Side-chain changes in a nanobody against a Cytophagales nucleotidyltransferase domain protein

The starting design was a nanobody (VHH) modelled against a polymerase beta nucleotidyltransferase domain-containing protein from Cytophagales. All structures and binding effects were computed, and none was measured.

Target sequence: MLQNLHSIWKKHKVQKVYLFGSYARNQQKPTSDIDFLIHHAHDFSLFDLINLQLDLEKELTINVDLISNDSVSKFLKDSINRDKILIYSQNEAFENIFSEQNKF

Starting nanobody: QVQLVESGGGVVQPGRSLRLSCAASGSISGINVMGWYRQAPGKQRELVASITLSSGSTNYADSVKGRFTISRDNSKNTMYLQMNSLKPEDTAVYYCYANEAKIGDGIVYLGPKYWGQGTQVTVSS

Structure prediction before any mutation:
Amino acid sequence: MLQNLHSIWKKHKVQKVYLFGSYARNQQKPTSDIDFLIHHAHDFSLFDLINLQLDLEKELTINVDLISNDSVSKFLKDSINRDKILIYSQNEAFENIFSEQNKF
Amino acid sequence: QVQLVESGGGVVQPGRSLRLSCAASGSISGINVMGWYRQAPGKQRELVASITLSSGSTNYADSVKGRFTISRDNSKNTMYLQMNSLKPEDTAVYYCYANEAKIGDGIVYLGPKYWGQGTQVTVSS
């Protein structure tokens, strides 16, 4: 499920994505929204966030809640910070390391 | 429960104008974003325009900038899309949408979305 989202993250040029909430705790019910925390560049607009929500809901067929935060914000709840799981990073150095290890 | 009712669609010639309306009712206290998207046959949905109700800030797709204007009636729960200089490429079903949202302190929360049944706009000679 989550691995199918990689092209959506790239299309919308997001920097990092964290899963949080009931899906991150493996406590989700059939009616649960899936919660993502999105880190993006300064020029990422509300219009871009709405488009991202639409694409995610279409792919997942689940209601999606998004929290958009610039990379420096410290105002998130402690519970989100405890539960969050990094599921995507636009880190080119990470991709290079992974690619080198897979050359065997 | 939020209900959205669109009106104003129709058939027009290229270069003409139409104005769409969207009336919102029900449990609307959490709604802070309203807007329009469209879907042409065989195409993906395209977000056309949005307005943030708390600030009045507007956004548009590049394909409609300068031709379409989103606005609202402050005394009513009604949003409008003024569509000028219509082109055949604007032919689609137009859907009103509304989002629960909180915006402030460097954080944006975008929650549940609601949409209407759609209104057909056809631009043809």

Numbering is sequential along each chain, not by an antibody scheme. The nanobody's framework Leu47 and Ala61 and CDR2 Ser50 and Asn59 gathered around Phe47 on a target helix. CDR3 met that helix at Leu49, Ile50, Gln53 and Leu54, and made backbone hydrogen bonds with a target strand at Leu66 and Ser68. Every change was made in the nanobody, on the best design so far, called the parent sequence.

With p.Val108Thr/p.Tyr109Lys in CDR3, the modelled interface was essentially unchanged, and the parent sequence stayed. Thr108 preserved valine's packing against target Leu49 and its backbone bond to Ser68. Lys109 still touched target Ile67 but lost tyrosine's hydrogen bond and packing with Asp65.

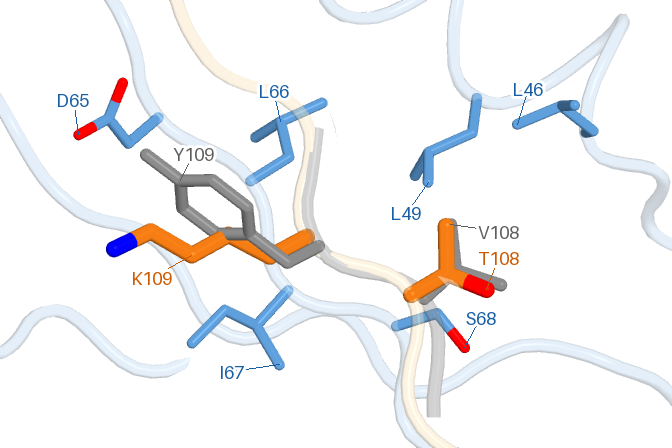
Close-up of p.Val108Thr/p.Tyr109Lys, with old side chains gray, new ones orange, and target residues including Leu49, Asp65, Ile67 and Ser68 blue. Here and below, any dashes link polar atoms that lie close in one sampled model; the text counts only contacts that most of the models share.

The CDR3 pair p.Asn99Asp/p.Gly106Asn was computed to be strongly unfavorable, and gave no reliable binding pose. Asn99 had hydrogen-bonded to target Gln53, while Gly106 had grazed target Ser68, Asn69 and Asp70. Added charge or lost glycine flexibility could have been responsible.

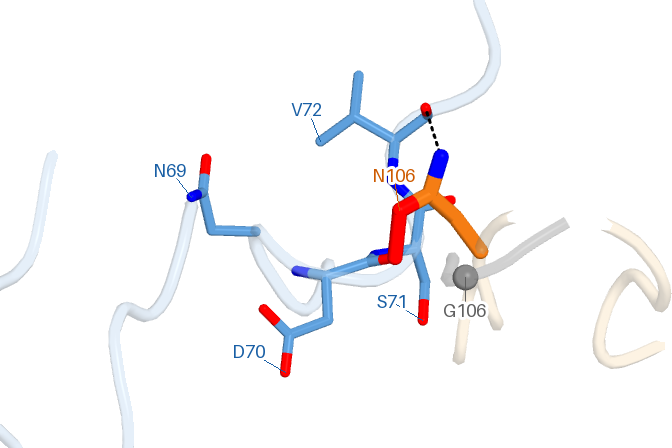
The p.Gly106Asn change beside target Asn69, Asp70, Ser71 and Val72.

After p.Tyr97Leu/p.Leu110Glu in CDR3, the modelled interface deteriorated sharply, leaving the nanobody's placement uncertain. Tyr97 had rested on target Ile50, and Leu110 on target Leu49, Ile50 and Gln53. A carboxylate probably suited this largely nonpolar patch poorly, though losing the aromatic ring may also have mattered.

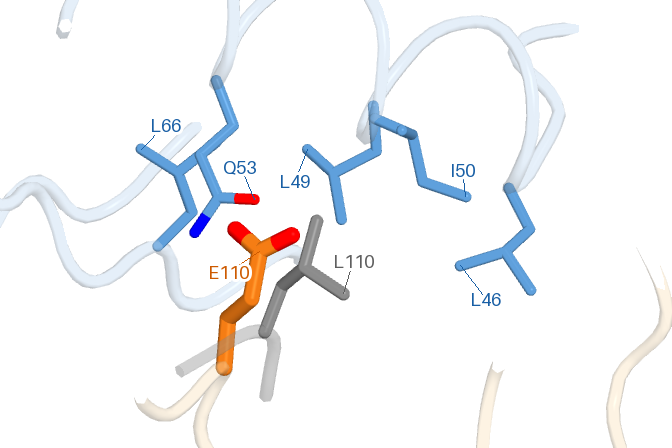
The p.Leu110Glu change, laid onto the parent's pose, with target Leu49, Ile50 and Gln53.

The design p.Tyr109Gly/p.Gly111Arg was computed to be very unfavorable and could not be placed reliably. It removed the ring lying against target Asp65 and Ile67, and added bulk where the CDR3 backbone had bonded to target Gln53. Lost packing and crowding were both plausible causes.

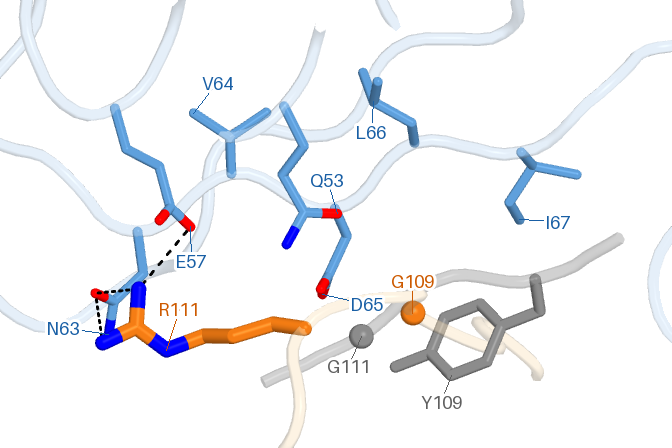
The p.Tyr109Gly/p.Gly111Arg changes near target Gln53, Glu57, Asp65 and Ile67.

For p.Ile103Val/p.Leu110Arg, the modelled interface deteriorated greatly, and no dependable pose emerged. Ile103 in CDR3 had only brushed target Leu46, so the likelier cause was a charge replacing leucine against target Leu49 and Ile50.

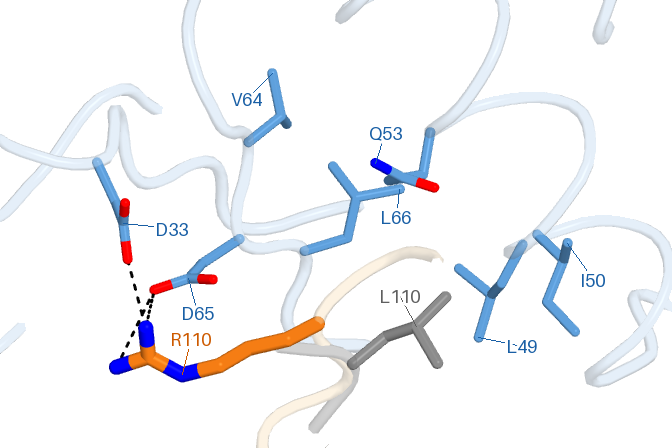
The p.Leu110Arg change among target Leu49, Ile50, Gln53 and Leu66.

With p.Asp105Asn/p.Tyr109Lys, the modelled interface improved, and this became the parent sequence. Asp105 in CDR3 had lacked a steady partner, whereas neutral Asn105 lay against target Phe75. Lys109 again kept target Ile67 and gave up Asp65, and nanobody Lys113 lost its hydrogen bond to target Gln53. The new packing may have outweighed these losses.

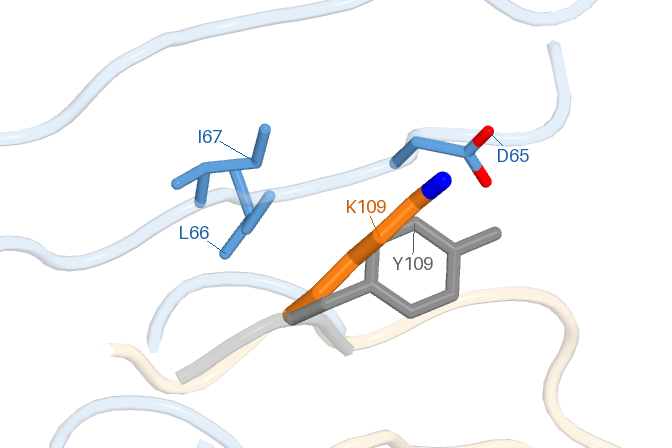
The p.Tyr109Lys change beside target Asp65, Leu66 and Ile67.

The pair p.Val108Thr/p.Pro112Arg was computed to be favorable and was carried forward. Thr108 kept valine's contacts. Where Pro112 in CDR3 had skimmed target Asp65, Arg112 formed a salt bridge with target Asp33 and packed against Asn63, a plausible source of the gain. Nanobody Lys113 also regained its bond to target Gln53.

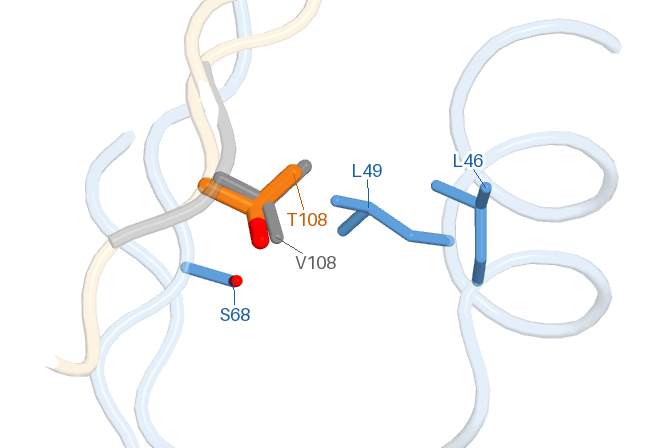
The p.Val108Thr change with target Leu46, Leu49 and Ser68.

Under p.Ile107Leu/p.Leu110Phe, the modelled interface deteriorated severely. CDR3 residue 107 shifted from target Ser73 and Phe75 to Ile67 and Asn69. Phe110 retained leucine's contacts and reached target Leu46, against which nanobody Ile103 now also packed. Despite that extra contact, the ring may have fitted poorly, or leaving Phe75 may have been costly.

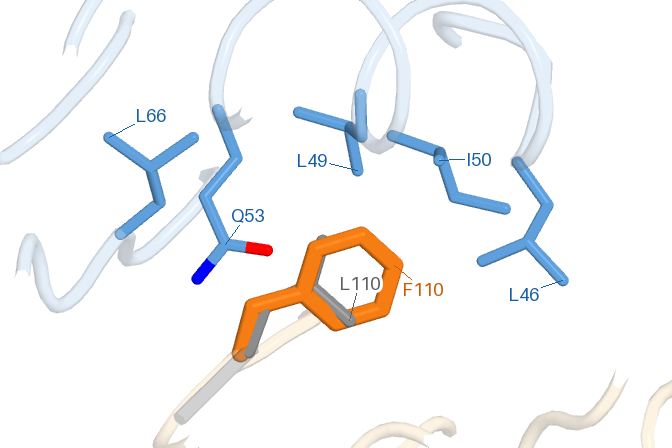
The p.Leu110Phe change against target Leu46, Leu49, Ile50 and Gln53.

The design p.Asn59Asp/p.Asn99Pro was computed to be strongly unfavorable. Asp59 stayed on target Phe47, putting charge beside a nonpolar ring, while Pro99 lost light contacts with target Ile50 and Gln53 and may have strained CDR3. Nanobody Trp115 left target Leu54. New bonds from nanobody Gln44 to target Lys58 and nanobody Lys113 to target Glu57 did not compensate.

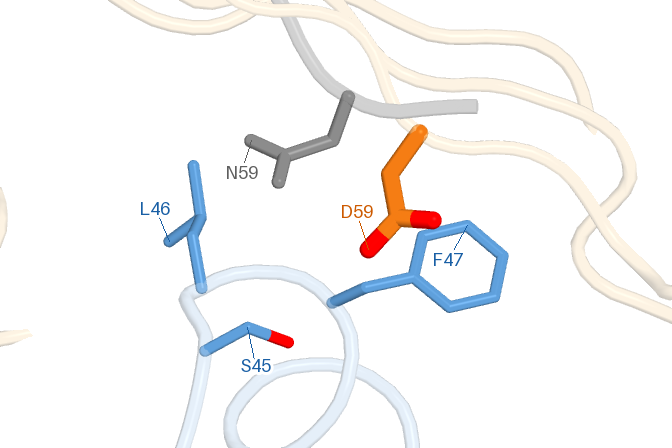
The p.Asn59Asp change beside target Ser45, Leu46 and Phe47.

With p.Val33Gly/p.Leu110Phe, the modelled interface deteriorated greatly and had no trustworthy pose. Val33 in CDR1 had lightly touched target Leu46 and Ile50. Phenylalanine again seemed a poor substitute for Leu110, although glycine could also have loosened CDR1.

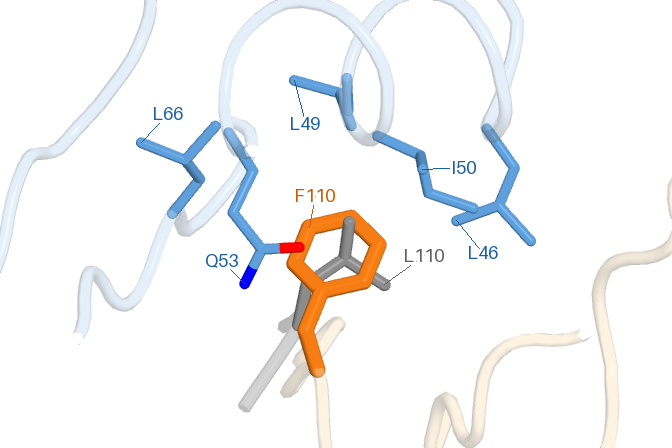
The p.Leu110Phe change with target Leu49, Ile50, Gln53 and Leu66.

For p.Thr52Phe/p.Arg112Phe, the computed effect was unfavorable. Phe52 in CDR2 packed against target Leu46, which threonine had scarcely reached. Phe112 kept contact with target Asn63 but could not form the salt bridge to Asp33, perhaps outweighing the added packing.

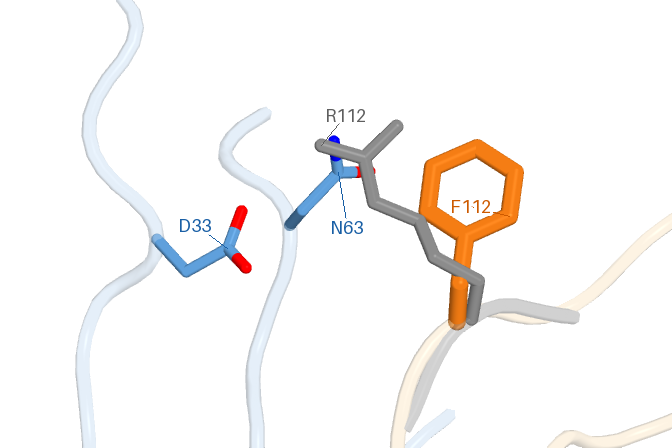
The p.Arg112Phe change near target Asp33 and Asn63.

Following p.Val33Met/p.Ile107Ser, the modelled interface deteriorated. Met33 settled more fully onto target Leu46 and Ile50, but small, polar Ser107 gave up target Ser73 and Phe75 for glancing contacts with Ser68 and Asn69. This again suggested that isoleucine's packing was useful.

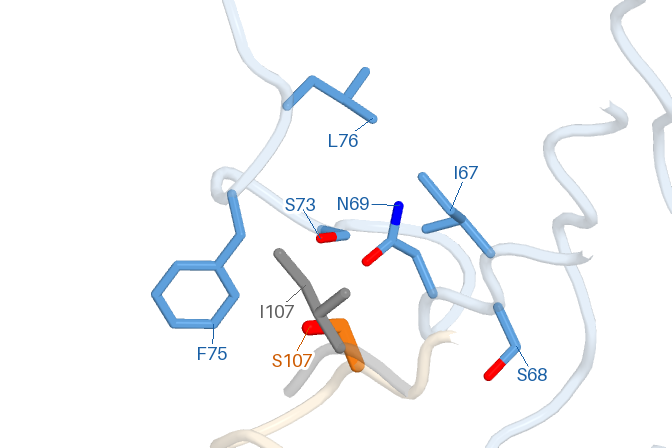
The p.Ile107Ser change with target Ser68, Asn69, Ser73 and Phe75.

The combination p.Asn99Asp/p.Gly111Ala was computed to be very unfavorable. Ala111 kept the backbone bond to target Gln53, while Asp99 grazed Gln53 and no longer reached target Ile50. Nanobody Arg45 bonded to the backbone of target Leu54 but approached the like charge of Lys58. That repulsion, or a poorly solvated Asp99, may have contributed.

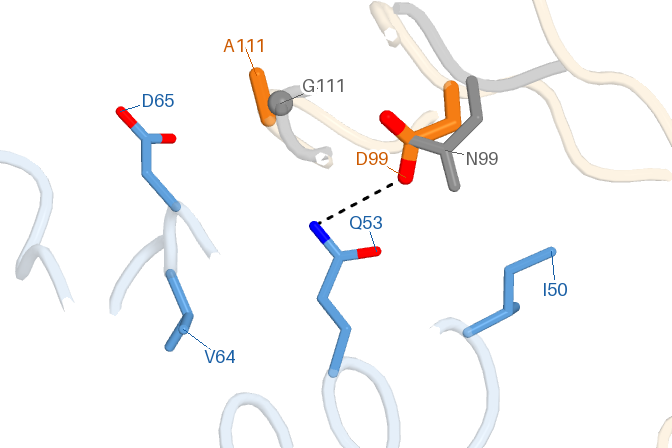
The p.Asn99Asp/p.Gly111Ala changes near target Ile50, Gln53, Val64 and Asp65.

With p.Leu110Asp/p.Arg112Gly, the modelled interface deteriorated sharply, and the pose became unreliable. The changes put charge where leucine had covered target Leu49 and Ile50, and removed the arginine paired with target Asp33. Either could have hurt.

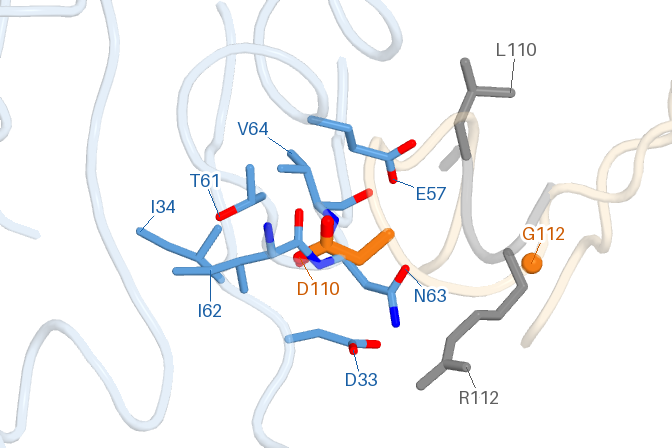
The p.Leu110Asp/p.Arg112Gly changes, laid onto the parent's pose, with target Asp33, Glu57 and Asn63.

The design p.Lys102Glu/p.Gly111Ser was computed to be favorable and became the parent sequence. CDR3 residue 102 had no steady target contact before or after. Ser111 preserved the backbone bond to target Gln53, while nanobody Leu110 stopped packing against that residue. The contacts did not explain the gain.

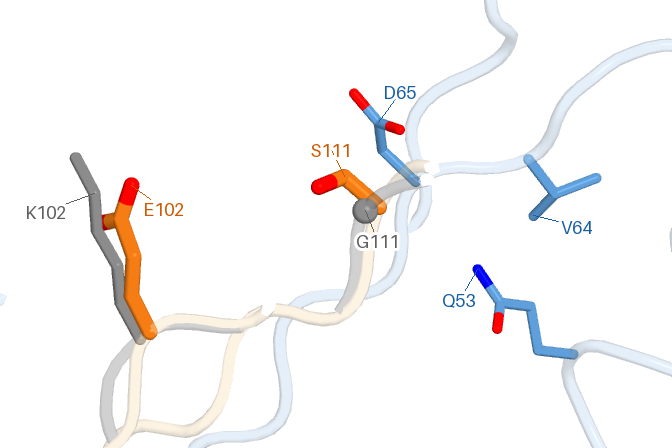
The p.Lys102Glu/p.Gly111Ser changes, shown with target Gln53, Val64 and Asp65.

Introducing p.Ser50Leu/p.Asn105Gly left the modelled interface about level, so neither change was kept. Ser50 in CDR2 had touched only target Phe47, whereas leucine also reached Leu46 and Ile50. Gly105 lost the contact with target Phe75, and the two effects may have cancelled.

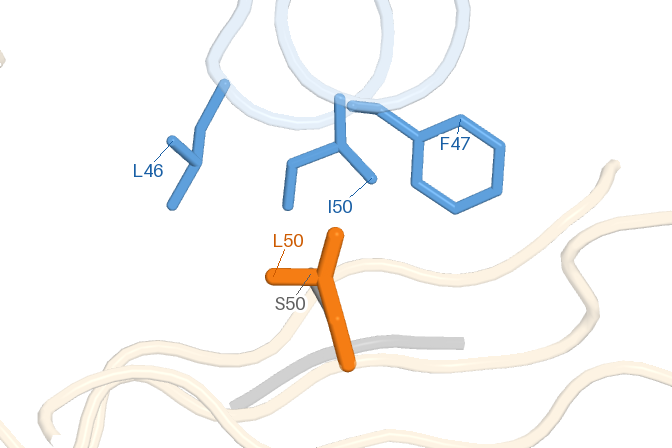
The p.Ser50Leu change against target Leu46, Phe47 and Ile50.

With p.Asn105Asp/p.Arg112Gly, the modelled interface deteriorated. Residue 105 traded packing against target Phe75 for a backbone hydrogen bond to Ser73. Arg112, which in this parent rested on target Asn63 without the earlier salt bridge, became a glycine that merely skimmed target Asp65. Lost packing at either site could have explained the decline.

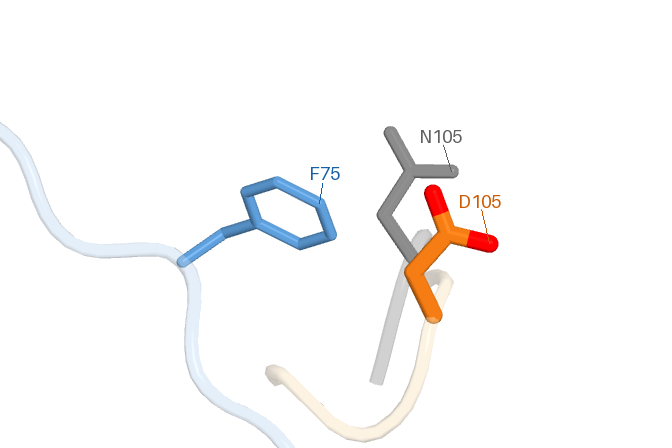
The p.Asn105Asp change beside target Phe75.

The best design carried p.Lys102Glu/p.Asp105Asn/p.Val108Thr/p.Tyr109Lys/p.Gly111Ser/p.Pro112Arg, all in CDR3. Its interface was modelled with confidence and computed to be far more favorable than that of the starting design.

Final nanobody: QVQLVESGGGVVQPGRSLRLSCAASGSISGINVMGWYRQAPGKQRELVASITLSSGSTNYADSVKGRFTISRDNSKNTMYLQMNSLKPEDTAVYYCYANEAEIGNGITKLSRKYWGQGTQVTVSS

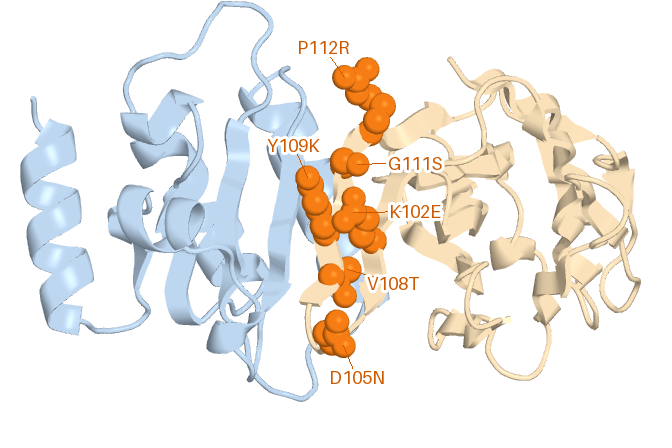
The final complex, with the target pale blue, the nanobody pale orange and side chains that differ from the start as orange spheres.

Because changes came in pairs, single-position preferences remained inferences. The predictions favored a CDR3 whose backbone at 108 and 110 paired with target Ser68 and Leu66, with leucine at 110 covering target Leu49 and Ile50. Nanobody Leu47, Ser50, Asn59, Tyr97 and Trp115 covered more of the helix, while Asn99, Lys113 and the backbone of a small residue at 111 bonded to target Gln53. The models also favored Asn105 and Ile107 against target Phe75, and Arg112 near target Asn63 and Asp33. They accommodated valine or threonine at 108 and tyrosine or lysine at 109.

The predictions argued against charge or phenylalanine at nanobody position 110, aspartate or proline at 99, and replacing Ile107 or Arg112. Extra packing against target Leu46 never accompanied an improvement over the parent sequence in the designs that enlarged a side chain there.